# An antibody Fv against an Alteromonas DUF3718 protein

The target is a DUF3718 domain-containing protein from Alteromonas. Its site is mostly helical, with charged side chains around a small hydrophobic patch that extends into a loop.

Target sequence: MNYFKLAGVIAALSVSSQIKAQDIQFVAADNSQETKLCVSAVNNELDTMKGQLFRMGMGDAVRRNVNRITCNDMSVAKFAHKYRAQDTFVYLNNRSAYGNKAKPSVTINDLAQTNSSDEPIIVYVSSAR

Starting Fv: VH: QVQLQESGPGLVKPSETLSLTCTVSGFISDQDLWHWVRQAPGKGLEWLGVILGDGNTKYNTPFTSRLTISVDTSKNQFSLKLSSVTAADTAVYYCARGIAGGFEHWGQGTLVTVSS VL: EIVLTQSPDFQSVTPKEKVTITCRASQSVDSDLHWYQQKPDQSPKLLIKHASTLLSGIPSRFSGSGSGTDFTLTINSLEAEDAATYYCQQWDSGPLTFGQGTKLEIK

The predicted pose of the binder on its target:
Amino acid sequence: MNYFKLAGVIAALSVSSQIKAQDIQFVAADNSQETKLCVSAVNNELDTMKGQLFRMGMGDAVRRNVNRITCNDMSVAKFAHKYRAQDTFVYLNNRSAYGNKAKPSVTINDLAQTNSSDEPIIVYVSSAR
Amino acid sequence: QVQLQESGPGLVKPSETLSLTCTVSGFISDQDLWHWVRQAPGKGLEWLGVILGDGNTKYNTPFTSRLTISVDTSKNQFSLKLSSVTAADTAVYYCARGIAGGFEHWGQGTLVTVSS
Amino acid sequence: EIVLTQSPDFQSVTPKEKVTITCRASQSVDSDLHWYQQKPDQSPKLLIKHASTLLSGIPSRFSGSGSGTDFTLTINSLEAEDAATYYCQQWDSGPLTFGQGTKLEIK
């Protein structure tokens, strides 16, 4: 629950603080299945990501692949968490080994930073096995 | 919008190879998962295997020695071959498309009878 | 390999009554459990995905619940057109498996 209740701050018309969601475009650095998984994870595309995990071992190796693959030097769960991909994060985190888990919390300060440009921030996504 | 249609012989002799083709209307991508499922008369559904558009396959354990699934992306088709058939292979055979949310698209099914 | 066991195998029901069908998995499948309806001489039709998400075009009298190993399909006011065989199916891990089916008939 976001508690930005502005009822008590109605008179702040002359000083308007706007918090915008950052426009982030994730660009795959290569065409590997691992990198495609990373992109689906960070874009919160749960059904697509599950299909990709299924394809990597045809269902036999989902937990192994969740734990062996890194995305931009993070576990897939931590990568999804960093960019607030909540649905994929929950799925990945539940299948992650202890050292690959992130605590399920959201830090507003890190993602509430505004970008005054109309251009999206480009994040290149690469994977390692 | 995606439609699947099975085709192939409805009668196959014991010990021979059952061969079916699924024709897909629409686009086959290398990310799609294409499945074969069968149902013996009066029985439940049995998953046979899956193929991706790039040719990678996975077969259900009882079928690993007899089953071949293949894809022809230029014709929007994928195929099933099941060798050394017996009467136990008599079933309705379905092709189906699914990614991870279940099988949303099914062919109409085709009955294949294994009989002399 | 995950075995799905449905209950009951068969049920004869009066129209307008509530029907409950269960599916038990031999190990956790999280929410990766789907429900299908199959009428005689027809292909299976996906009703509910991910345990509880009703597909577009499916009547609201159908609902699903559960996670882990125990799942339920509910029909809250049975109609004559609901006479069919119902299957659960898991997509947690390969090989993909179906329950044995539950046949509903109208009295």

Binder residues carry HC (heavy chain) or LC (light chain), and unprefixed residues belong to the target. Numbering runs sequentially along each chain. All structures and outcomes here come from computation, with nothing measured at the bench.

## The HC edge near Met58

The first design mutates HC asparagine 56 to lysine, in CDR-H2, and predicted binding is improved. The asparagine only grazes Met58, whereas the lysine lies against it and hydrogen-bonds to the Arg55 backbone, probably thanks to its longer reach. This becomes the current lead.

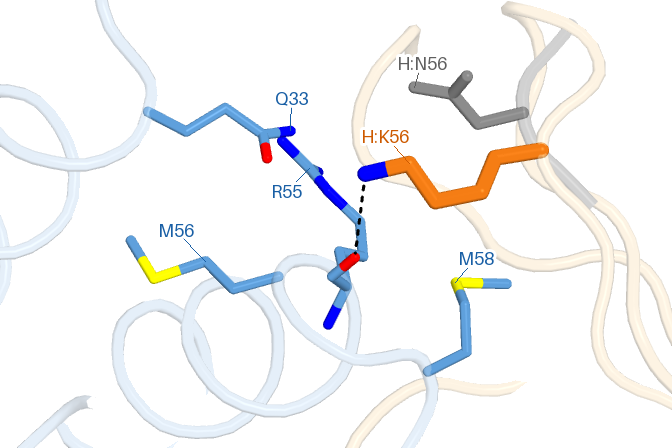
HC asparagine 56 (gray) to lysine (orange), with target residues Gln33, Arg55, Met56 and Met58 in blue. Here and below, any dashes link polar atoms that lie close in one sampled model; a bond that most other predictions lack is treated as absent in the text.

## Around Lys50, Phe54 and Arg95

Changing HC alanine 100 to aspartate and LC aspartate 30 to lysine makes the Fv far less likely to bind, by the model. In the current lead, the CDR-H3 alanine rests on Lys50 and the CDR-L1 aspartate pairs with Arg95. The variant cannot be placed reliably, so crowding near Lys50 and repulsion from Arg95 are only possibilities. Neither mutation is kept.

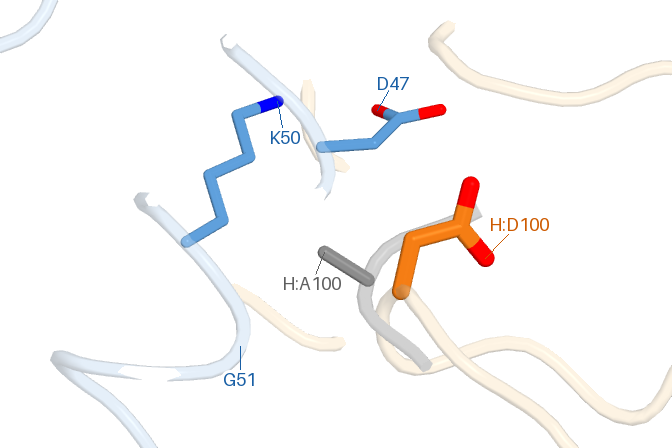
HC alanine 100 to aspartate, laid onto the earlier pose beside Asp47, Lys50 and Gly51.

HC leucine 33 to tryptophan, in CDR-H1, is predicted to weaken binding greatly. Leucine fits against Phe54 and Arg55, while the tryptophan design finds no convincing orientation. The indole is plausibly too bulky here, and leucine stays.

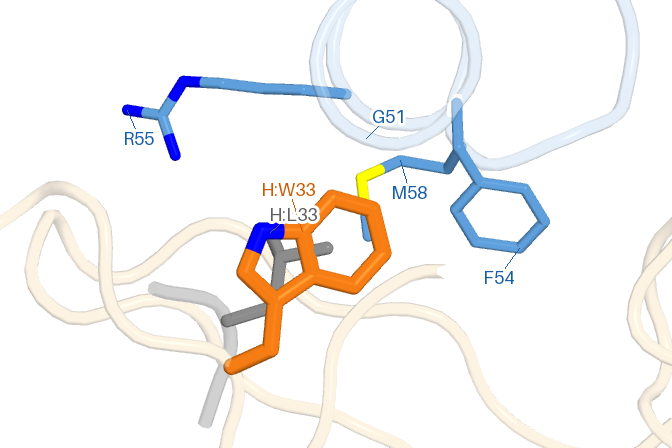
HC leucine 33 to tryptophan, with Gly51, Phe54, Arg55 and Met58.

With LC aspartate 32 to lysine, in CDR-L1, predicted binding is sharply reduced. The aspartate forms salt bridges with both Lys50 and Arg95, so a positive charge between them would presumably be repelled. No dependable complex emerges to check this against, and the aspartate is retained.

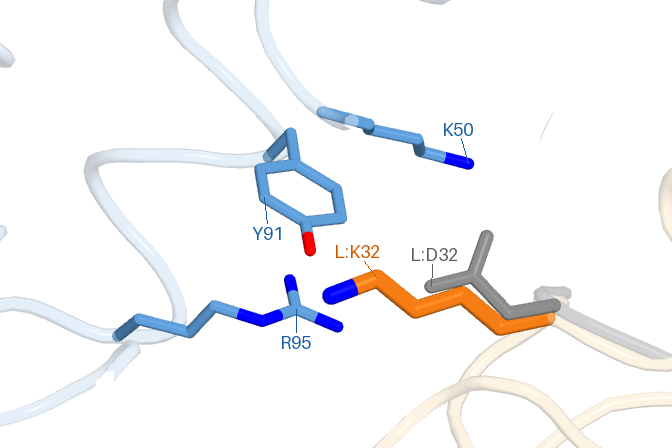
LC aspartate 32 to lysine, overlaid on the earlier pose with Lys50, Tyr91 and Arg95.

In CDR-L3, LC tryptophan 91 to valine and LC serine 93 to threonine leave predicted binding essentially unchanged. The pose shifts, and valine packs against Phe54, which tryptophan only brushes. Threonine, like serine, stays peripheral near Gly59. HC Val50 trades Phe54 for Met58, HC Ala100 reaches Phe54, and LC Asp32 hydrogen-bonds to Tyr91. The rearrangement brings no net gain, so the current lead stands.

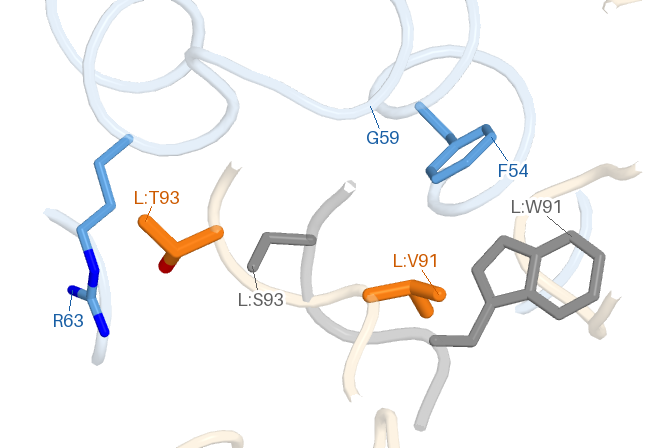
LC tryptophan 91 to valine and LC serine 93 to threonine, with Phe54, Gly59 and Arg63.

The design combining HC leucine 52 to alanine with LC aspartate 30 to tyrosine is expected to be a much stronger binder. In CDR-H2, alanine contacts Met58 in place of leucine's contact with Arg55. Tyrosine gives up the Arg95 salt bridge but lies across Asn94 and Arg95 and hydrogen-bonds to Arg63.

HC Lys58 loses its Met58 packing, and LC Gly94 its backbone hydrogen bond to Gly59. Broad aromatic contact, a closer CDR-H2 fit, or both may outweigh those losses. The two mutations enter the current lead.

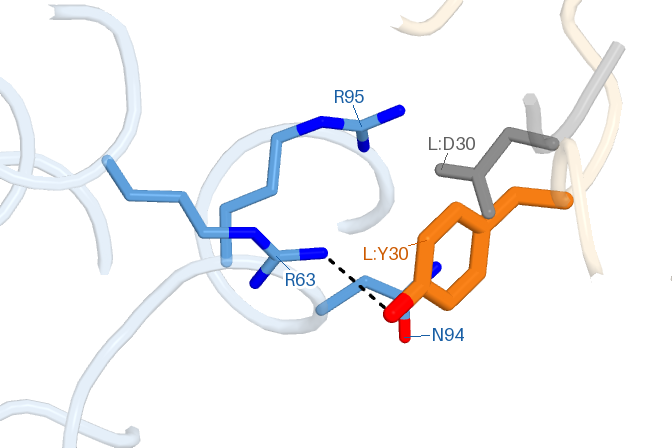
LC aspartate 30 to tyrosine, with Arg63, Asn94 and Arg95.

## The Asp47 helix

Mutating LC lysine 49 to tyrosine and LC histidine 50 to asparagine is predicted to weaken binding severely. The framework lysine's salt bridge to Asp47 gives way to a hydrogen bond and packing. In CDR-L2, asparagine keeps histidine's hydrogen bond to Lys50 but loses the contacts with Leu46 and Asp47. Lost charge pairing and thinner coverage may both contribute, and the pair is dropped.

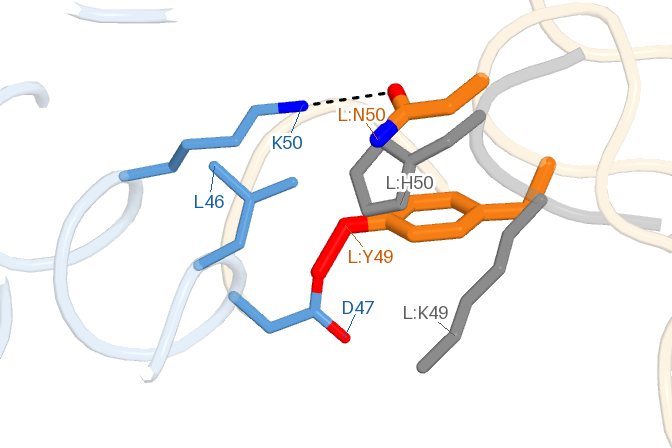
LC lysine 49 to tyrosine and LC histidine 50 to asparagine, with Leu46, Asp47 and Lys50.

HC alanine 100 to leucine with LC tyrosine 30 to asparagine gives what is expected to be a much weaker binder. Leucine touches Asp47 and Lys50 but lacks alanine's backbone hydrogen bond to Lys50. Asparagine loses the Arg63 bond and only skims Asn94 and Arg95. Packing by HC Ala52 and HC Ile99 also disappears. Either mutation could be responsible, and neither goes forward.

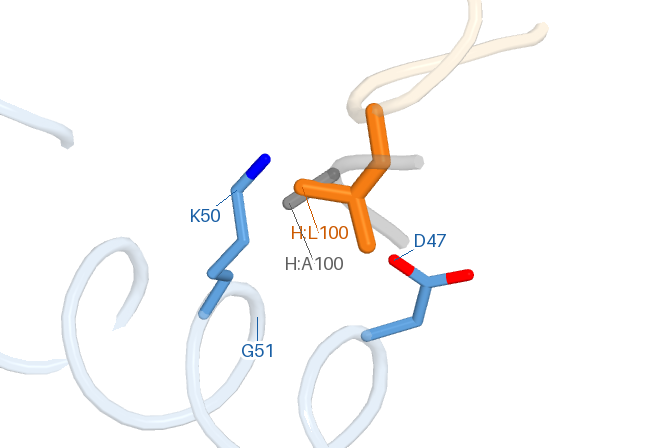
HC alanine 100 to leucine, with Asp47, Lys50 and Gly51.

## The loop from Met58 to Asp60

Predicted binding is about the same after HC threonine 57 to valine. Both side chains make only glancing contact with Met58, so exchanging a hydroxyl for a methyl seems to matter little. Threonine remains.

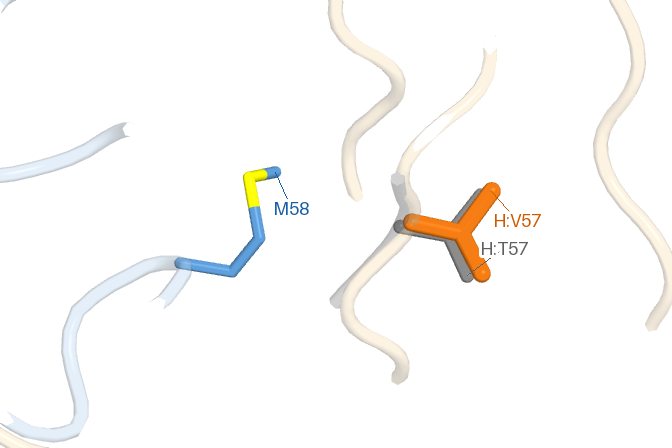
HC threonine 57 to valine, beside Met58.

With HC lysine 58 to isoleucine and LC aspartate 92 to glutamine, the Fv is less likely to bind, by the model. Isoleucine replaces the Asp60 salt bridge with packing against Arg55, Gly57 and Met58, and glutamine reduces the Arg95 salt bridge to a hydrogen bond. New contacts form with Gly51, Gln52 and Phe54, but HC Ala52 and HC Lys56 leave Met58. The gains apparently fall short of the losses, and the current lead holds.

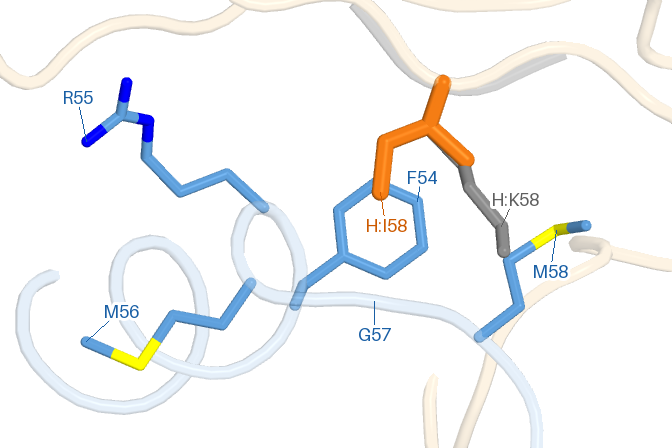
HC lysine 58 to isoleucine, with the old binder laid onto the new pose beside Phe54 through Met58.

## The HC loops around Arg55

HC glutamine 31 to arginine and HC isoleucine 99 to leucine greatly reduce predicted binding. In the current lead, glutamine packs against Arg55 and makes a backbone hydrogen bond to it, while isoleucine rests on Asp47. The variant has no trustworthy pose, so its contacts offer no explanation, though repulsion between the arginines is conceivable. Both mutations are discarded.

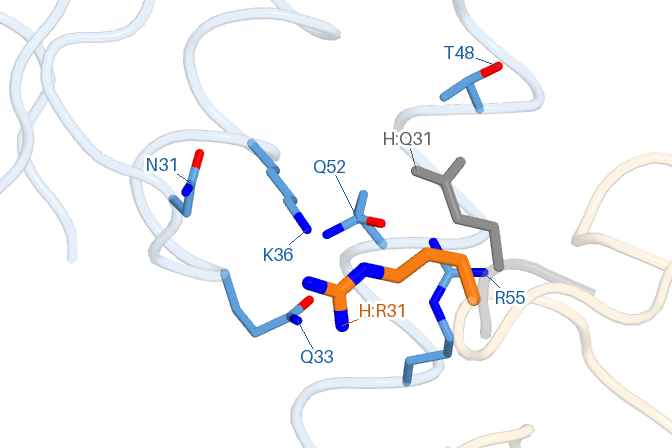
HC glutamine 31 to arginine, with nearby residues including Lys36, Thr48, Gln52 and Arg55.

A far weaker binder is expected from HC lysine 56 to phenylalanine plus HC lysine 58 to arginine. Phenylalanine contacts Arg55 instead of Met58. Arginine keeps the positive charge but leaves Asp60 for Met58 and the Arg55 backbone. Although new contacts include a salt bridge from HC Asp54 to Arg55, HC Ala52 loses Met58 and LC His50 loses its bond to Lys50. Geometry seems to matter as well as charge, and both lysines stay.

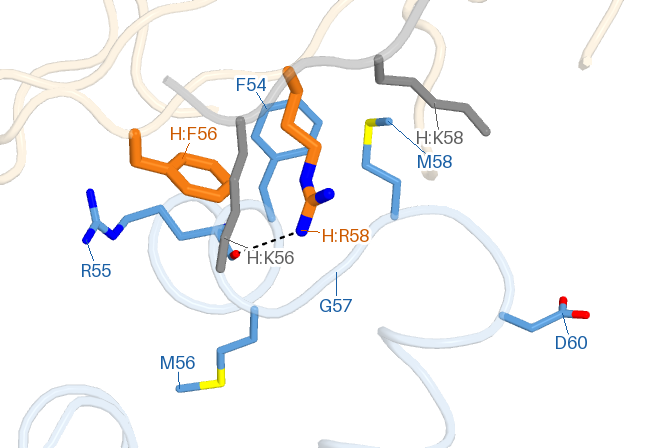
HC lysine 56 to phenylalanine and HC lysine 58 to arginine, with Phe54 through Met58 and Asp60.

HC leucine 33 to isoleucine is predicted to weaken binding. Both isomers contact Phe54 and Arg55, so the local contacts do not explain it. Farther away, HC Val50 gains Met58, but HC Ile99 loses Asp47 and LC Asp32 loses its Arg95 salt bridge. Branching nearer the backbone may nudge the whole Fv. Leucine is kept.

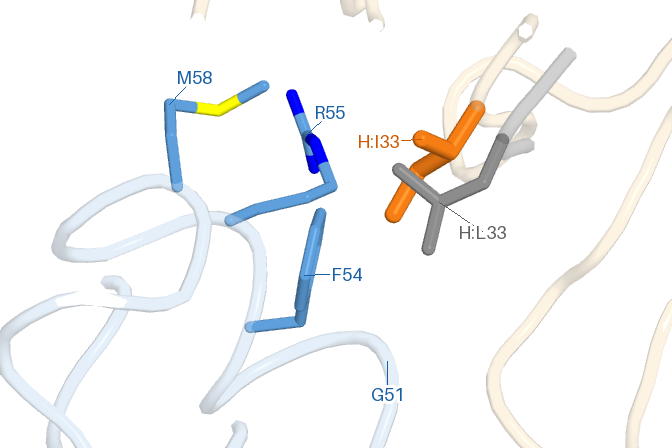
HC leucine 33 to isoleucine, with Gly51, Phe54, Arg55 and Met58.

Changing HC glutamine 31 to isoleucine and HC glycine 102 to tyrosine makes the Fv more likely to bind, by the model. Isoleucine gives up the backbone hydrogen bond to Arg55 but extends its packing to Thr48, Gly51 and Gln52. In CDR-H3, where glycine has no consistent contact, tyrosine packs against Asp47 and hydrogen-bonds to it.

HC Leu33 and HC Val50 gain Met58, although HC Val50 leaves Phe54 and HC Ile99 leaves Asp47. HC Glu104 also no longer sits near the like-charged Asp47. Wider packing and less repulsion may both help, and the mutations are carried forward together.

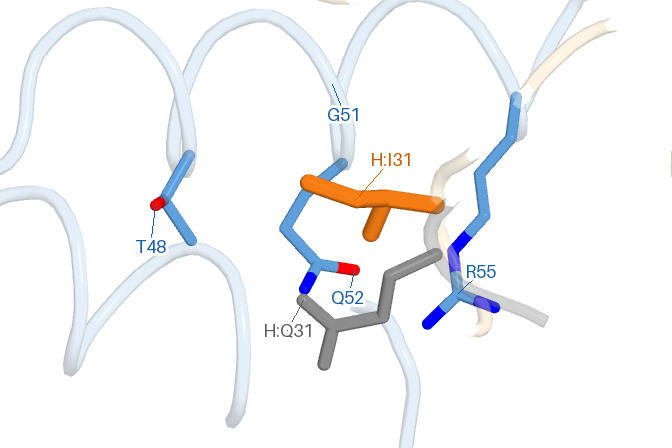
HC glutamine 31 to isoleucine, with Thr48, Gly51, Gln52 and Arg55.

## The whole interface

That design is the best overall and is expected to be a much stronger binder than the start, with a confidently modelled interface. Its new residues are HC Ile31, HC Ala52, HC Lys56, HC Tyr102 and LC Tyr30.

Final Fv: VH: QVQLQESGPGLVKPSETLSLTCTVSGFISDIDLWHWVRQAPGKGLEWLGVIAGDGKTKYNTPFTSRLTISVDTSKNQFSLKLSSVTAADTAVYYCARGIAGYFEHWGQGTLVTVSS VL: EIVLTQSPDFQSVTPKEKVTITCRASQSVYSDLHWYQQKPDQSPKLLIKHASTLLSGIPSRFSGSGSGTDFTLTINSLEAEDAATYYCQQWDSGPLTFGQGTKLEIK

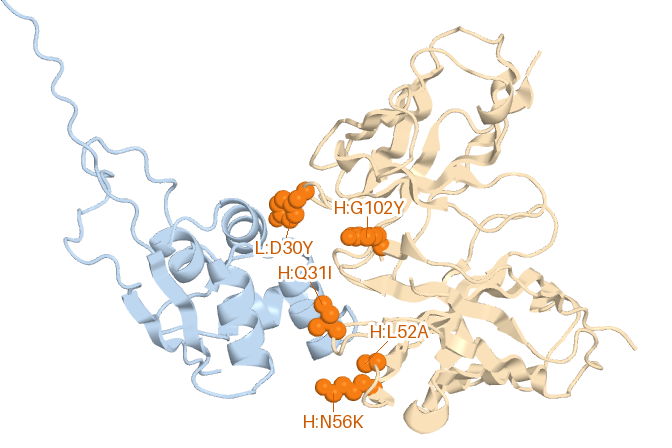
The final complex, with the target pale blue, the binder pale orange and side chains that differ from the start as orange spheres.

The predictions favor a snug, largely aliphatic surface over Phe54, Arg55 and Met58, supplied by HC Ile31, HC Leu33, HC Val50, HC Ala52 and the stem of HC Lys56. LC Trp91 joins them but appears more replaceable. Around this patch, they favor complementary charges: LC Asp32 for Lys50 and Arg95, LC Asp92 for Arg63 and Arg95, LC Lys49 for Asp47, and HC Lys58 for Asp60. HC Asp30, never varied, pairs with Lys36 and Arg55. LC Tyr30 and HC Tyr102 each combine packing with a hydrogen bond, while LC His50 and the small HC Ala100 hold Lys50.

Single mutations give the clearest guidance, favoring lysine over asparagine at HC 56 and disfavoring tryptophan or isoleucine at HC 33 and lysine at LC 32. The paired mutations are harder to assign, but they suggest avoiding new positive charges beside the target's arginines and larger side chains at HC 100. The predictions also generally favor keeping salt bridges, with LC 30 the exception when tyrosine arrives alongside HC Ala52.